# An antibody Fv against the helical face of a DUF86 protein

The target, a DUF86 domain-containing protein from Fretibacterium (possibly one domain of it): MVRAGAGMLLGDLYMSVENILRLFIEGVYKEKIPKDESWHKRLVDAGEEKGLLPPDIEPTLNGMRRFRHRLTHGYGIEMDEALLRENIPEAIRVYEKVETHIKSLFPELNEQL

The starting Fv: VH: EVQLVQSGAEVKKPGESLKISCKGSGYFLPDFPLHWVRQAPGQRLEWMGSIDDEEDKIAYNQKFKDRFVFSLDTSVSTAYLQISSLKAEDTAVYYCARGNDKRFYYWGQGTTVTVSS VL: DIQMTQSPSSVSASVGDRVTITCSASQGIGSSLNWYQQKPGKAPKLLIYHANRLYSGVPSRFSGSGSGTDFTLTISSLQPEDFATYYCQYQDEYTSTFGGGTKLEIK

Computed backbone of the complex, before any changes:
């Protein structure tokens, strides 16, 4: 409670990437993804198909997505905190690579910062 | 770094059983679907099936749904392939691979299984 | 069932050559095609995904093209480390199918 656990941080990092993808797919490409059980997976898949994701981050991003799904539905399930902590640096790298990649695709966003 | 380390080579006789392990390390490995791929000597890669720890989701290639059993022990980040009633035609290299429903990103080094009298 | 057919089954070439390998799907698969490189005694490695995107660390002399049913892997200038067997792959949520492989040998 005093500090966020590794699981919460990984979930927050994933949601940040997901929000970027959603904004661009809906706002730039004018596409809606049906809100069903597969919505999060379809969003990541659409992001890859549109070239919004750099080439080496999808394995980690999909792992983060699947982990967040389990966190959402995993009442009473124990998590290996040490394993989760090992993944924090790569998850941060994934977020940073996506952000950098998006800024390279849409350079006008850099000017508005 | 993601790594998949498989158990060592096996030499078996027909009718015996074996269990190949695939231990993952690095990020999110227990949560990725894990695939098994066979390669008989001089032959193509052949997908055997997958196991996903999202509640009993196991898919077998129809060719391999008999005598081949996939399992997971997520507490030690290890997947298993068990083969029973071994036949000479089971002689092959067996790979584990991690990937999503579109491609395989990481492969184990392979486990060579030789079944001979 | 989607079947993947690779050609040629083998090719002999020299260092510096341009090599083209093809893969055909029995029905349309969009751009859902991957290429793997496998050296003798080693596990395969992902080279190209989504028909034409290079995976991390793959040299730019490799390229992929195609969509629908017909796909091509090209190596623009062969290097000694490129002599290997190459596999195409289609995968969906139900199954995975590899091509028969193309063995690239030193002439």
């Amino acid at each position: 409670m005093v500090r966020a656990g590794a699981g919460m941080l990984l979930g927050d990092l994933y949601m940040s990437v997901e929000n970027i993808l959603r904004l661009f797919i809906e706002g730039v490409y004018k596409e809606k993804i049906p809100k069903d059980e597969s919505w999060h997976k379809r969003l990541v898949d659409a992001g890859e198909e549109k070239g919004l994701l750099p080439p080496d981050i999808e394995p980690t991003l999909n792992g983060m997505r699947r982990f967040r799904h389990r966190l959402t539905h995993g009442y009473g399930i124990e998590m290996d905190e040490a394993l989760l902590r090992e993944n924090i640096p790569e998850a941060i790298r994934v977020y940073e690579k996506v952000e950098t990649h998006i800024k390279s695709l849409f350079p006008e966003l850099n000017e508005q910062l | 770094e993601v790594q998949l380390v498989q158990s060592g080579a096996e030499v078996k006789k027909p009718g015996e059983s074996l269990k190949i392990s695939c231990k993952g390390s690095g990020y999110f490995l227990p949560d990725f679907p894990l695939h098994w791929v066979r390669q008989a000597p001089g032959q193509r890669l052949e997908w055997m099936g997958s196991i996903d720890d999202e509640e009993d989701k196991i898919a077998y290639n129809q060719k391999f749904k008999d005598r081949f059993v996939f399992s997971l022990d997520t507490s030690v980040s290890t997947a298993y392939l068990q083969i029973s009633s071994l036949k000479a035609e089971d002689t092959a290299v067996y790979y584990c691979a991690r990937g999503n429903d579109k491609r395989f990103y990481y492969w184990g080094q392979g486990t060579t299984v030789t079944v001979s009298s | 069932d989607i079947q993947m057919t690779q050609s040629p089954s083998s090719v002999s070439a020299s260092v510096g050559d341009r090599v083209t390998i093809t893969c055909s799907a029995s029905q349309g698969i969009g751009s859902s095609l991957n290429w793997y490189q496998q050296k003798p005694g080693k596990a395969p490695k992902l080279l190209i995904y989504h028909a034409n995107r290079l995976y991390s660390g793959v040299p730019s002399r490799f390229s992929g093209s195609g969509s629908g049913t017909d796909f091509t892997l090209t190596i623009s200038s062969l290097q000694p480390e490129d002599f290997a067997t190459y596999y195409c792959q289609y995968q969906d949520e139900y199954t995975s199918t590899f091509g028969g492989g193309t063995k690239l040998e030193i002439k």

The structures and effects on binding described here are a prediction model's plausible estimates, and none was measured. Antibody residues carry H: or L: for the heavy or light chain, target residues have no prefix, and numbering is sequential along each chain.

The site was mostly helical. In CDR-H1, H:F28 lay in a pocket formed by L10, T60, G63, M64 and N87. Acidic residues of CDR-H1 and CDR-H2 faced R66 and R70, while CDR-H3 covered P59 and paired with K41, D45, E48 and E58. The light chain met the edge around E49, P55 and D56. Each variant was compared with its parent, the best design up to that point.

## CDR-H1 and the surface around P59

The first variant combined H:F32->D, H:Y105->N and L:R53->S, and came out far behind in the prediction. In the parent, the two rings had covered P59 and its surroundings, H:Y105 had hydrogen-bonded to E58, and L:R53 to the backbone of E48 and E49. The variant could not be placed reliably, so the loss of these contacts was only a likely explanation.

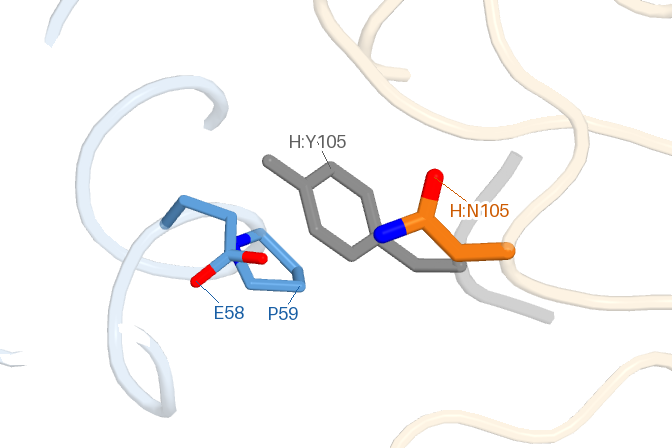
H:Y105->N beside E58 and P59, with the old side chain gray, the new one orange and target residues blue. Here and below, any dashes link polar atoms that lie close in one sampled model; some don't hold up in repeat predictions, and the text doesn't count them.

For H:F28->T with H:D31->S, the predicted effect was negative. No dependable pose emerged, but threonine was probably too small for the pocket, and serine lacked the charge that had paired with R70.

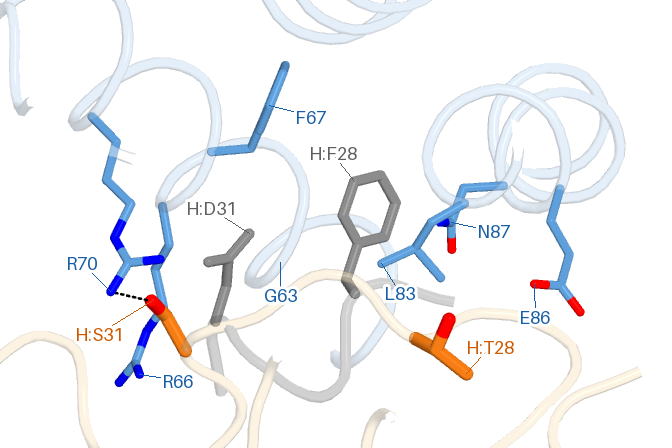
H:F28->T and H:D31->S, with target residues including G63, R66, R70 and N87.

H:Y27->N, H:F28->H and H:D101->Q together had a strongly negative predicted effect. They put smaller, more polar groups where rings had met N87, E90 and the pocket, and removed the charge facing K41. The resulting binding geometry was uncertain.

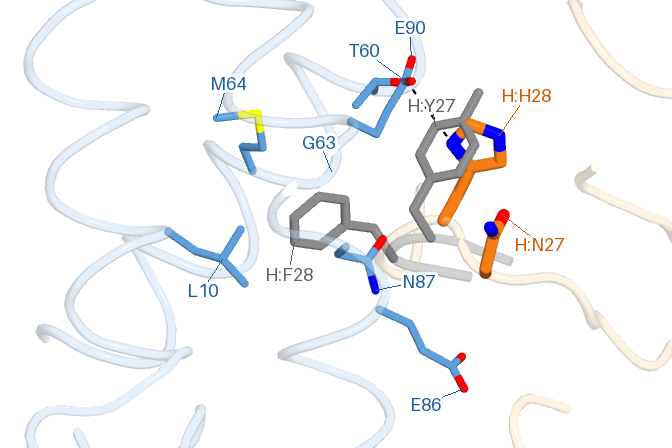
H:F28->H and H:Y27->N near L10, M64, N87 and E90.

A variant carrying H:E55->Y, H:Y105->W and L:S32->Y came out ahead in the prediction and became the parent. The tryptophan kept the contacts with E58 and P59, hydrogen bond included, and its larger ring also reached N62. At positions previously without a stable contact, H:Y55 hydrogen-bonded to H69 and L:Y32 to E49. Any of the three could have contributed.

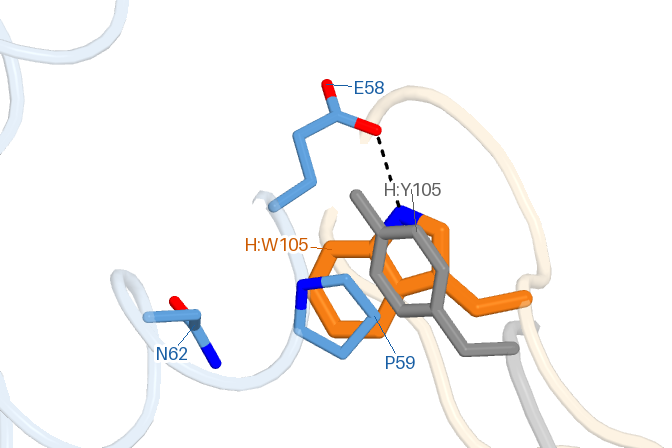
H:Y105->W beside E58, P59 and N62.

H:P30->D, H:K102->R and H:W105->G left the next variant far behind in the prediction, with no trustworthy pose. The proline had only grazed the target, and arginine preserved the charge facing D45. Removing the ring that spanned E58, P59 and N62 therefore seemed the likeliest cause.

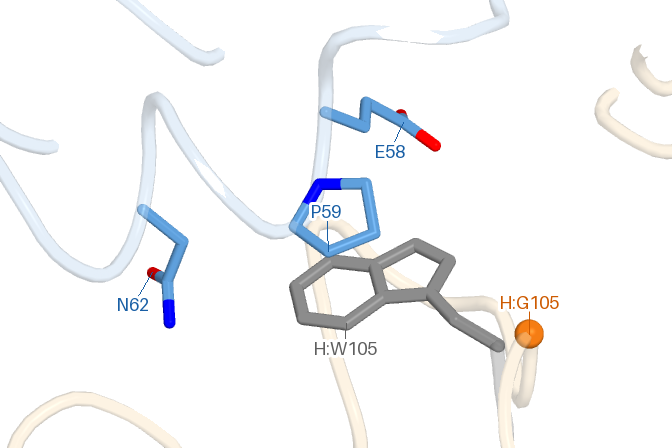
H:W105->G laid onto the parent's pose, with E58, P59 and N62.

The predicted effect of H:F28->T with H:W105->S was also strongly negative. Small hydroxyl-bearing side chains replaced the rings in the pocket and over P59, presumably burying much less surface, although the complex could not be modelled with confidence.

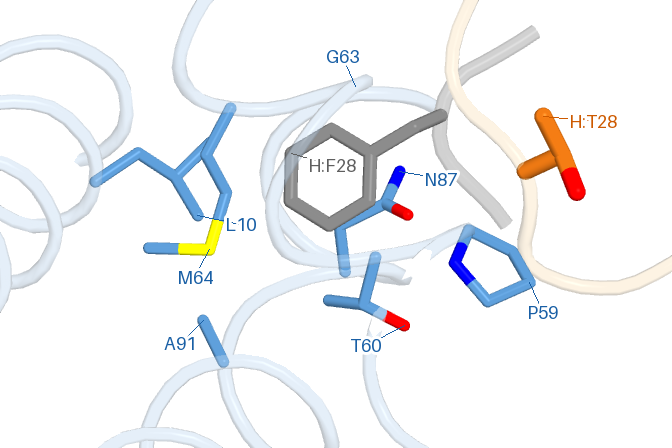
H:F28->T among L10, T60, G63, M64 and N87.

Pairing H:Y27->K with H:W105->F gave a large negative predicted effect and an unresolved pose. Lysine might have complemented E90, against which the tyrosine had rested, but it offered no flat ring. Phenylalanine was smaller than tryptophan and could not hydrogen-bond to E58. Either change could have been responsible.

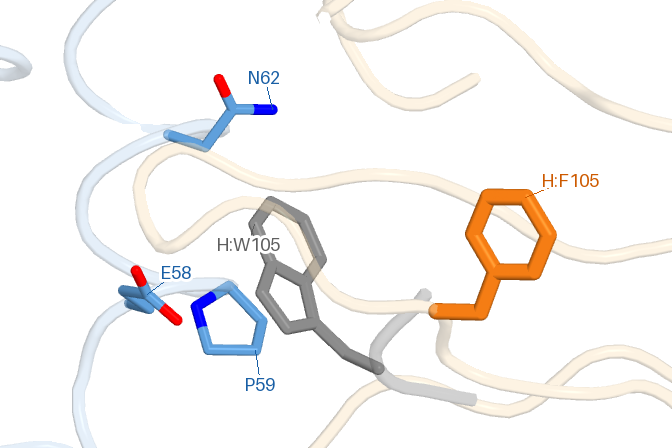
H:W105->F laid onto the parent's pose, next to E58, P59 and N62.

## The R66 helix and the charged contacts of CDR-H3

With H:D31->L and H:F32->L, the design came out far ahead in the prediction, and both mutations were kept. H:L31 gave up a salt bridge to R66 but lay against R66, F67 and R70, and its backbone took over the hydrogen bond to R66 from H:F32. H:L32 touched N62, while H:Y27 gained F67, L83 and L84. Arginines have long hydrocarbon stems, and nonpolar contact with these and their neighbours apparently outweighed both the lost salt bridge and a lost hydrogen bond between H:W105 and E58.

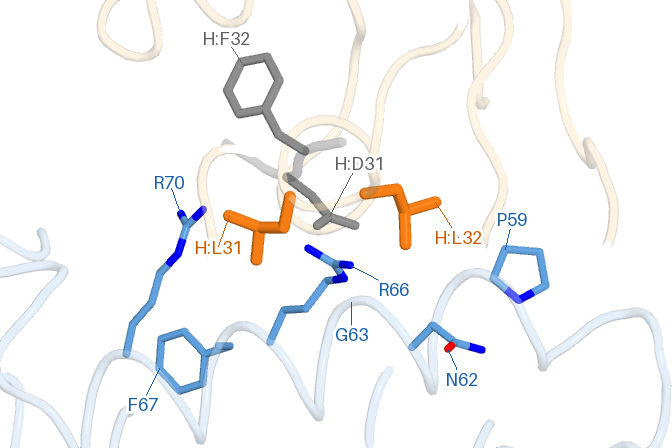
H:D31->L and H:F32->L along N62, R66, F67 and R70.

H:N100->S, H:D101->E and L:H50->K had a strongly negative predicted effect. Serine lost the hydrogen bond to E48, whereas glutamate kept the K41 salt bridge and lysine, like histidine before it, merely brushed E49. The Fv shifted, losing contacts from H:W105 to N62, L:Y49 to P55 and L:R53 to E49, which may explain the size of the effect.

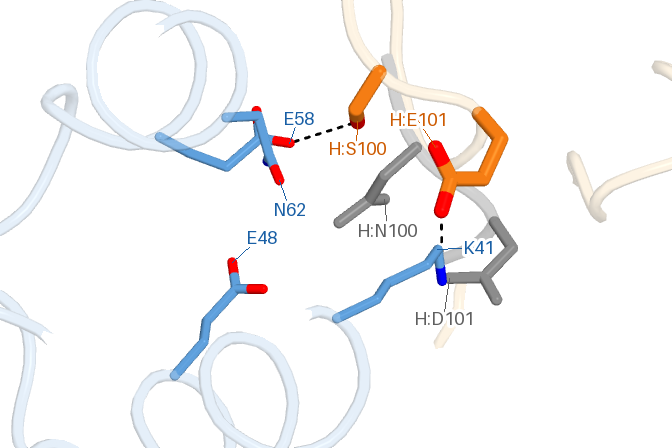
H:D101->E and H:N100->S with K41, E48, E58 and N62.

The predicted effect of H:P33->I with H:K102->R was positive, making this variant the parent. Isoleucine leaned on R66 as proline had, and arginine lost the lysine's salt bridge to D45. Elsewhere, H:E54 gained a hydrogen bond to H69 and L:Y32 settled against E49. Contacts at the mutated positions did not themselves explain the gain.

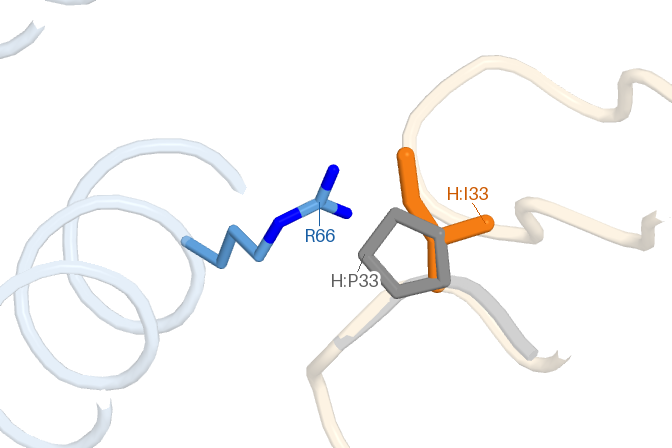
H:P33->I beside R66.

H:F28->M with H:R103->H came out behind in the prediction. Methionine retained G63 and M64 but missed L10, T60 and N87, and histidine lost the salt bridges to E48 and E58. New contacts between L:Y49 and E58 evidently did not compensate.

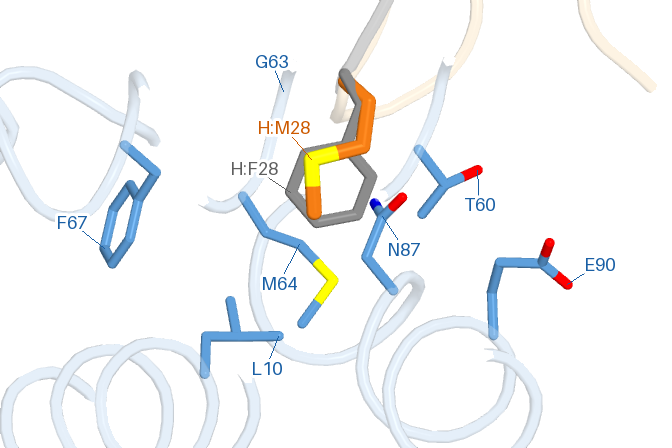
H:F28->M with L10, T60, G63, M64 and N87.

Combining H:L34->Q, H:D101->S and L:S96->G left the prediction about level, and the parent was retained. Of these positions, only H:D101 had engaged the target, pairing with K41 while lying near the like-charged D45. Serine gave up both attraction and repulsion, and L:E93 picked up K41, so the changes may have cancelled.

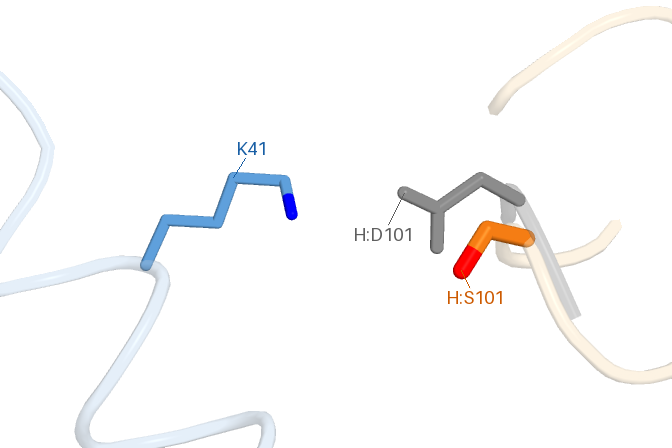
H:D101->S near K41.

## The M64 pocket and the surrounding surface

For H:Y27->F with H:I33->G, the predicted effect was negative. The tyrosine had contacted F67, E78, L83, L84 and N87 and hydrogen-bonded to the E78 backbone. Phenylalanine held none of these contacts, suggesting that the hydroxyl helped seat the ring. Glycine also lost contact with R66, so the cause could not be isolated.

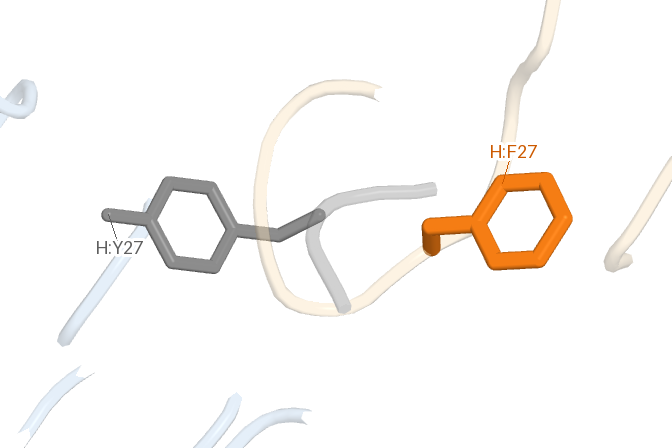
H:Y27->F, with the parent laid onto the variant's pose and no target residue near enough to draw.

The variant with H:Y27->S and H:F28->M fell behind in the prediction. Serine offered a hydrogen bond to N87 in place of the tyrosine's broad contact. Methionine reached F67 but again missed L10, T60 and N87, probably filling the pocket less well.

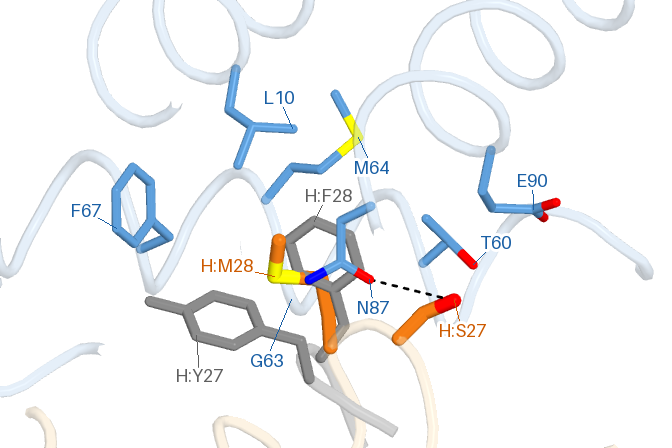
H:F28->M and H:Y27->S near L10, M64, F67 and N87.

H:F28->Y, H:I33->E and H:D101->Q came out far behind in the prediction. Tyrosine gained F67 but lost T60 and N87, perhaps because its hydroxyl fitted the pocket poorly. Glutamate formed a salt bridge with R66, while glutamine exchanged the K41 salt bridge for contact with D45. H:Y27 also lost F67, L83 and its hydrogen bond to E78.

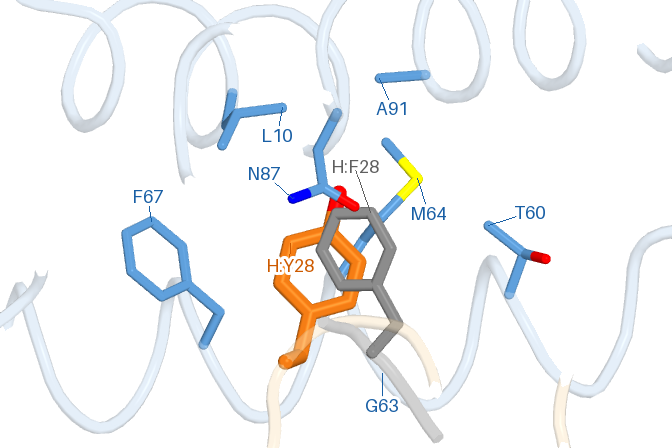
H:F28->Y among L10, T60, M64, F67 and N87.

## N62, CDR-H2 and the light-chain edge

Together, H:L32->M and L:Y32->N had a large negative predicted effect. Methionine left N62 and only skimmed P59 and R66, and the shorter asparagine no longer engaged E49. H:Y27 again slipped from F67 and L83 toward E90, suggesting that the disturbance spread along CDR-H1.

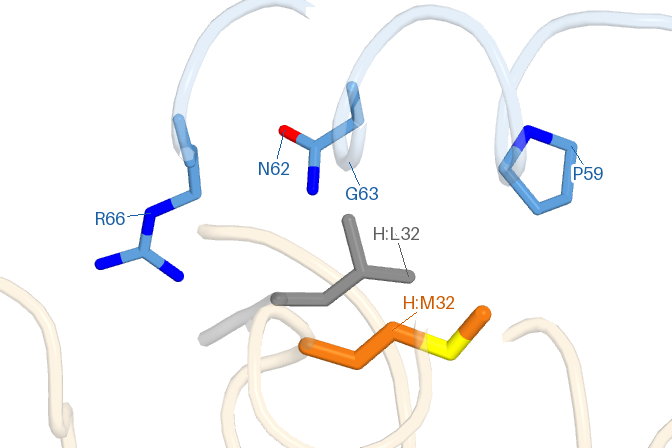
H:L32->M with P59, N62, G63 and R66.

H:E54->W with L:S56->Y landed far behind in the prediction. Both rings found contacts: tryptophan with R66, F67, R70 and I77, and tyrosine with P55 and D56. However, the glutamate's salt bridges to R65 and R66 and its hydrogen bond to H69 vanished, and H:Y27 once more lost its hold on F67, L83 and the E78 backbone. The added bulk seemingly cost more than it supplied.

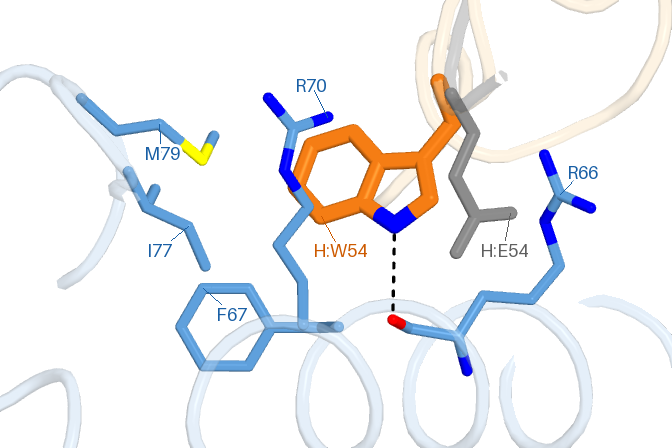
H:E54->W near R66, F67, R70 and I77, with the parent laid onto the variant's pose.

## The whole interface

The best design carried H:D31->L, H:F32->L, H:P33->I, H:E55->Y, H:K102->R, H:Y105->W and L:S32->Y. It came out far ahead of the starting Fv in the prediction, with a confidently modelled interface.

Its sequence: VH: EVQLVQSGAEVKKPGESLKISCKGSGYFLPLLILHWVRQAPGQRLEWMGSIDDEYDKIAYNQKFKDRFVFSLDTSVSTAYLQISSLKAEDTAVYYCARGNDRRFWYWGQGTTVTVSS VL: DIQMTQSPSSVSASVGDRVTITCSASQGIGSYLNWYQQKPGKAPKLLIYHANRLYSGVPSRFSGSGSGTDFTLTISSLQPEDFATYYCQYQDEYTSTFGGGTKLEIK

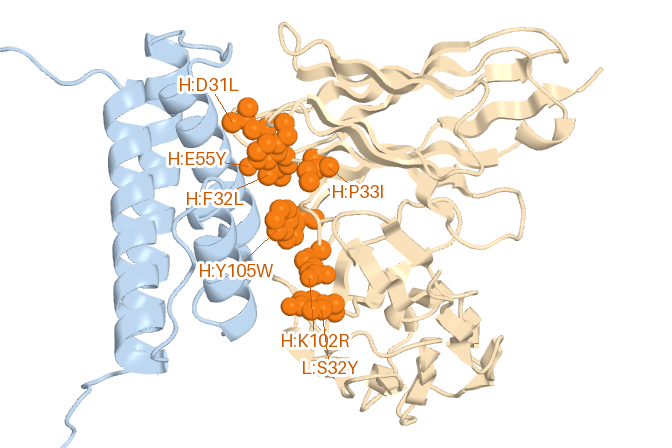
The final complex, with the target pale blue, the Fv pale orange and side chains that differ from the start as orange spheres.

Because mutations always came in groups, the preferences of single positions remain inferences. The predictions favored a largely nonpolar CDR-H1: tyrosine at H:27 reaching the E78 backbone, phenylalanine at H:28 filling the M64 pocket, and branched aliphatic side chains at H:31 to H:33 along the R66 helix. They also favored tryptophan at H:105 over P59 and N62, with tyrosines at H:55 and L:32 meeting H69 and E49.

Around these, the favored designs kept complementary charges, with acids at H:52 to H:54 facing R65, R66 and R70, and arginine at H:103 bridging E48 and E58. Salt bridges from H:101 and H:102 appeared dispensable. The predictions argued against replacing H:Y27 or H:F28, even with similar rings, against shrinking H:W105 or L:Y32, and against trading the charge of H:E54 for bulk.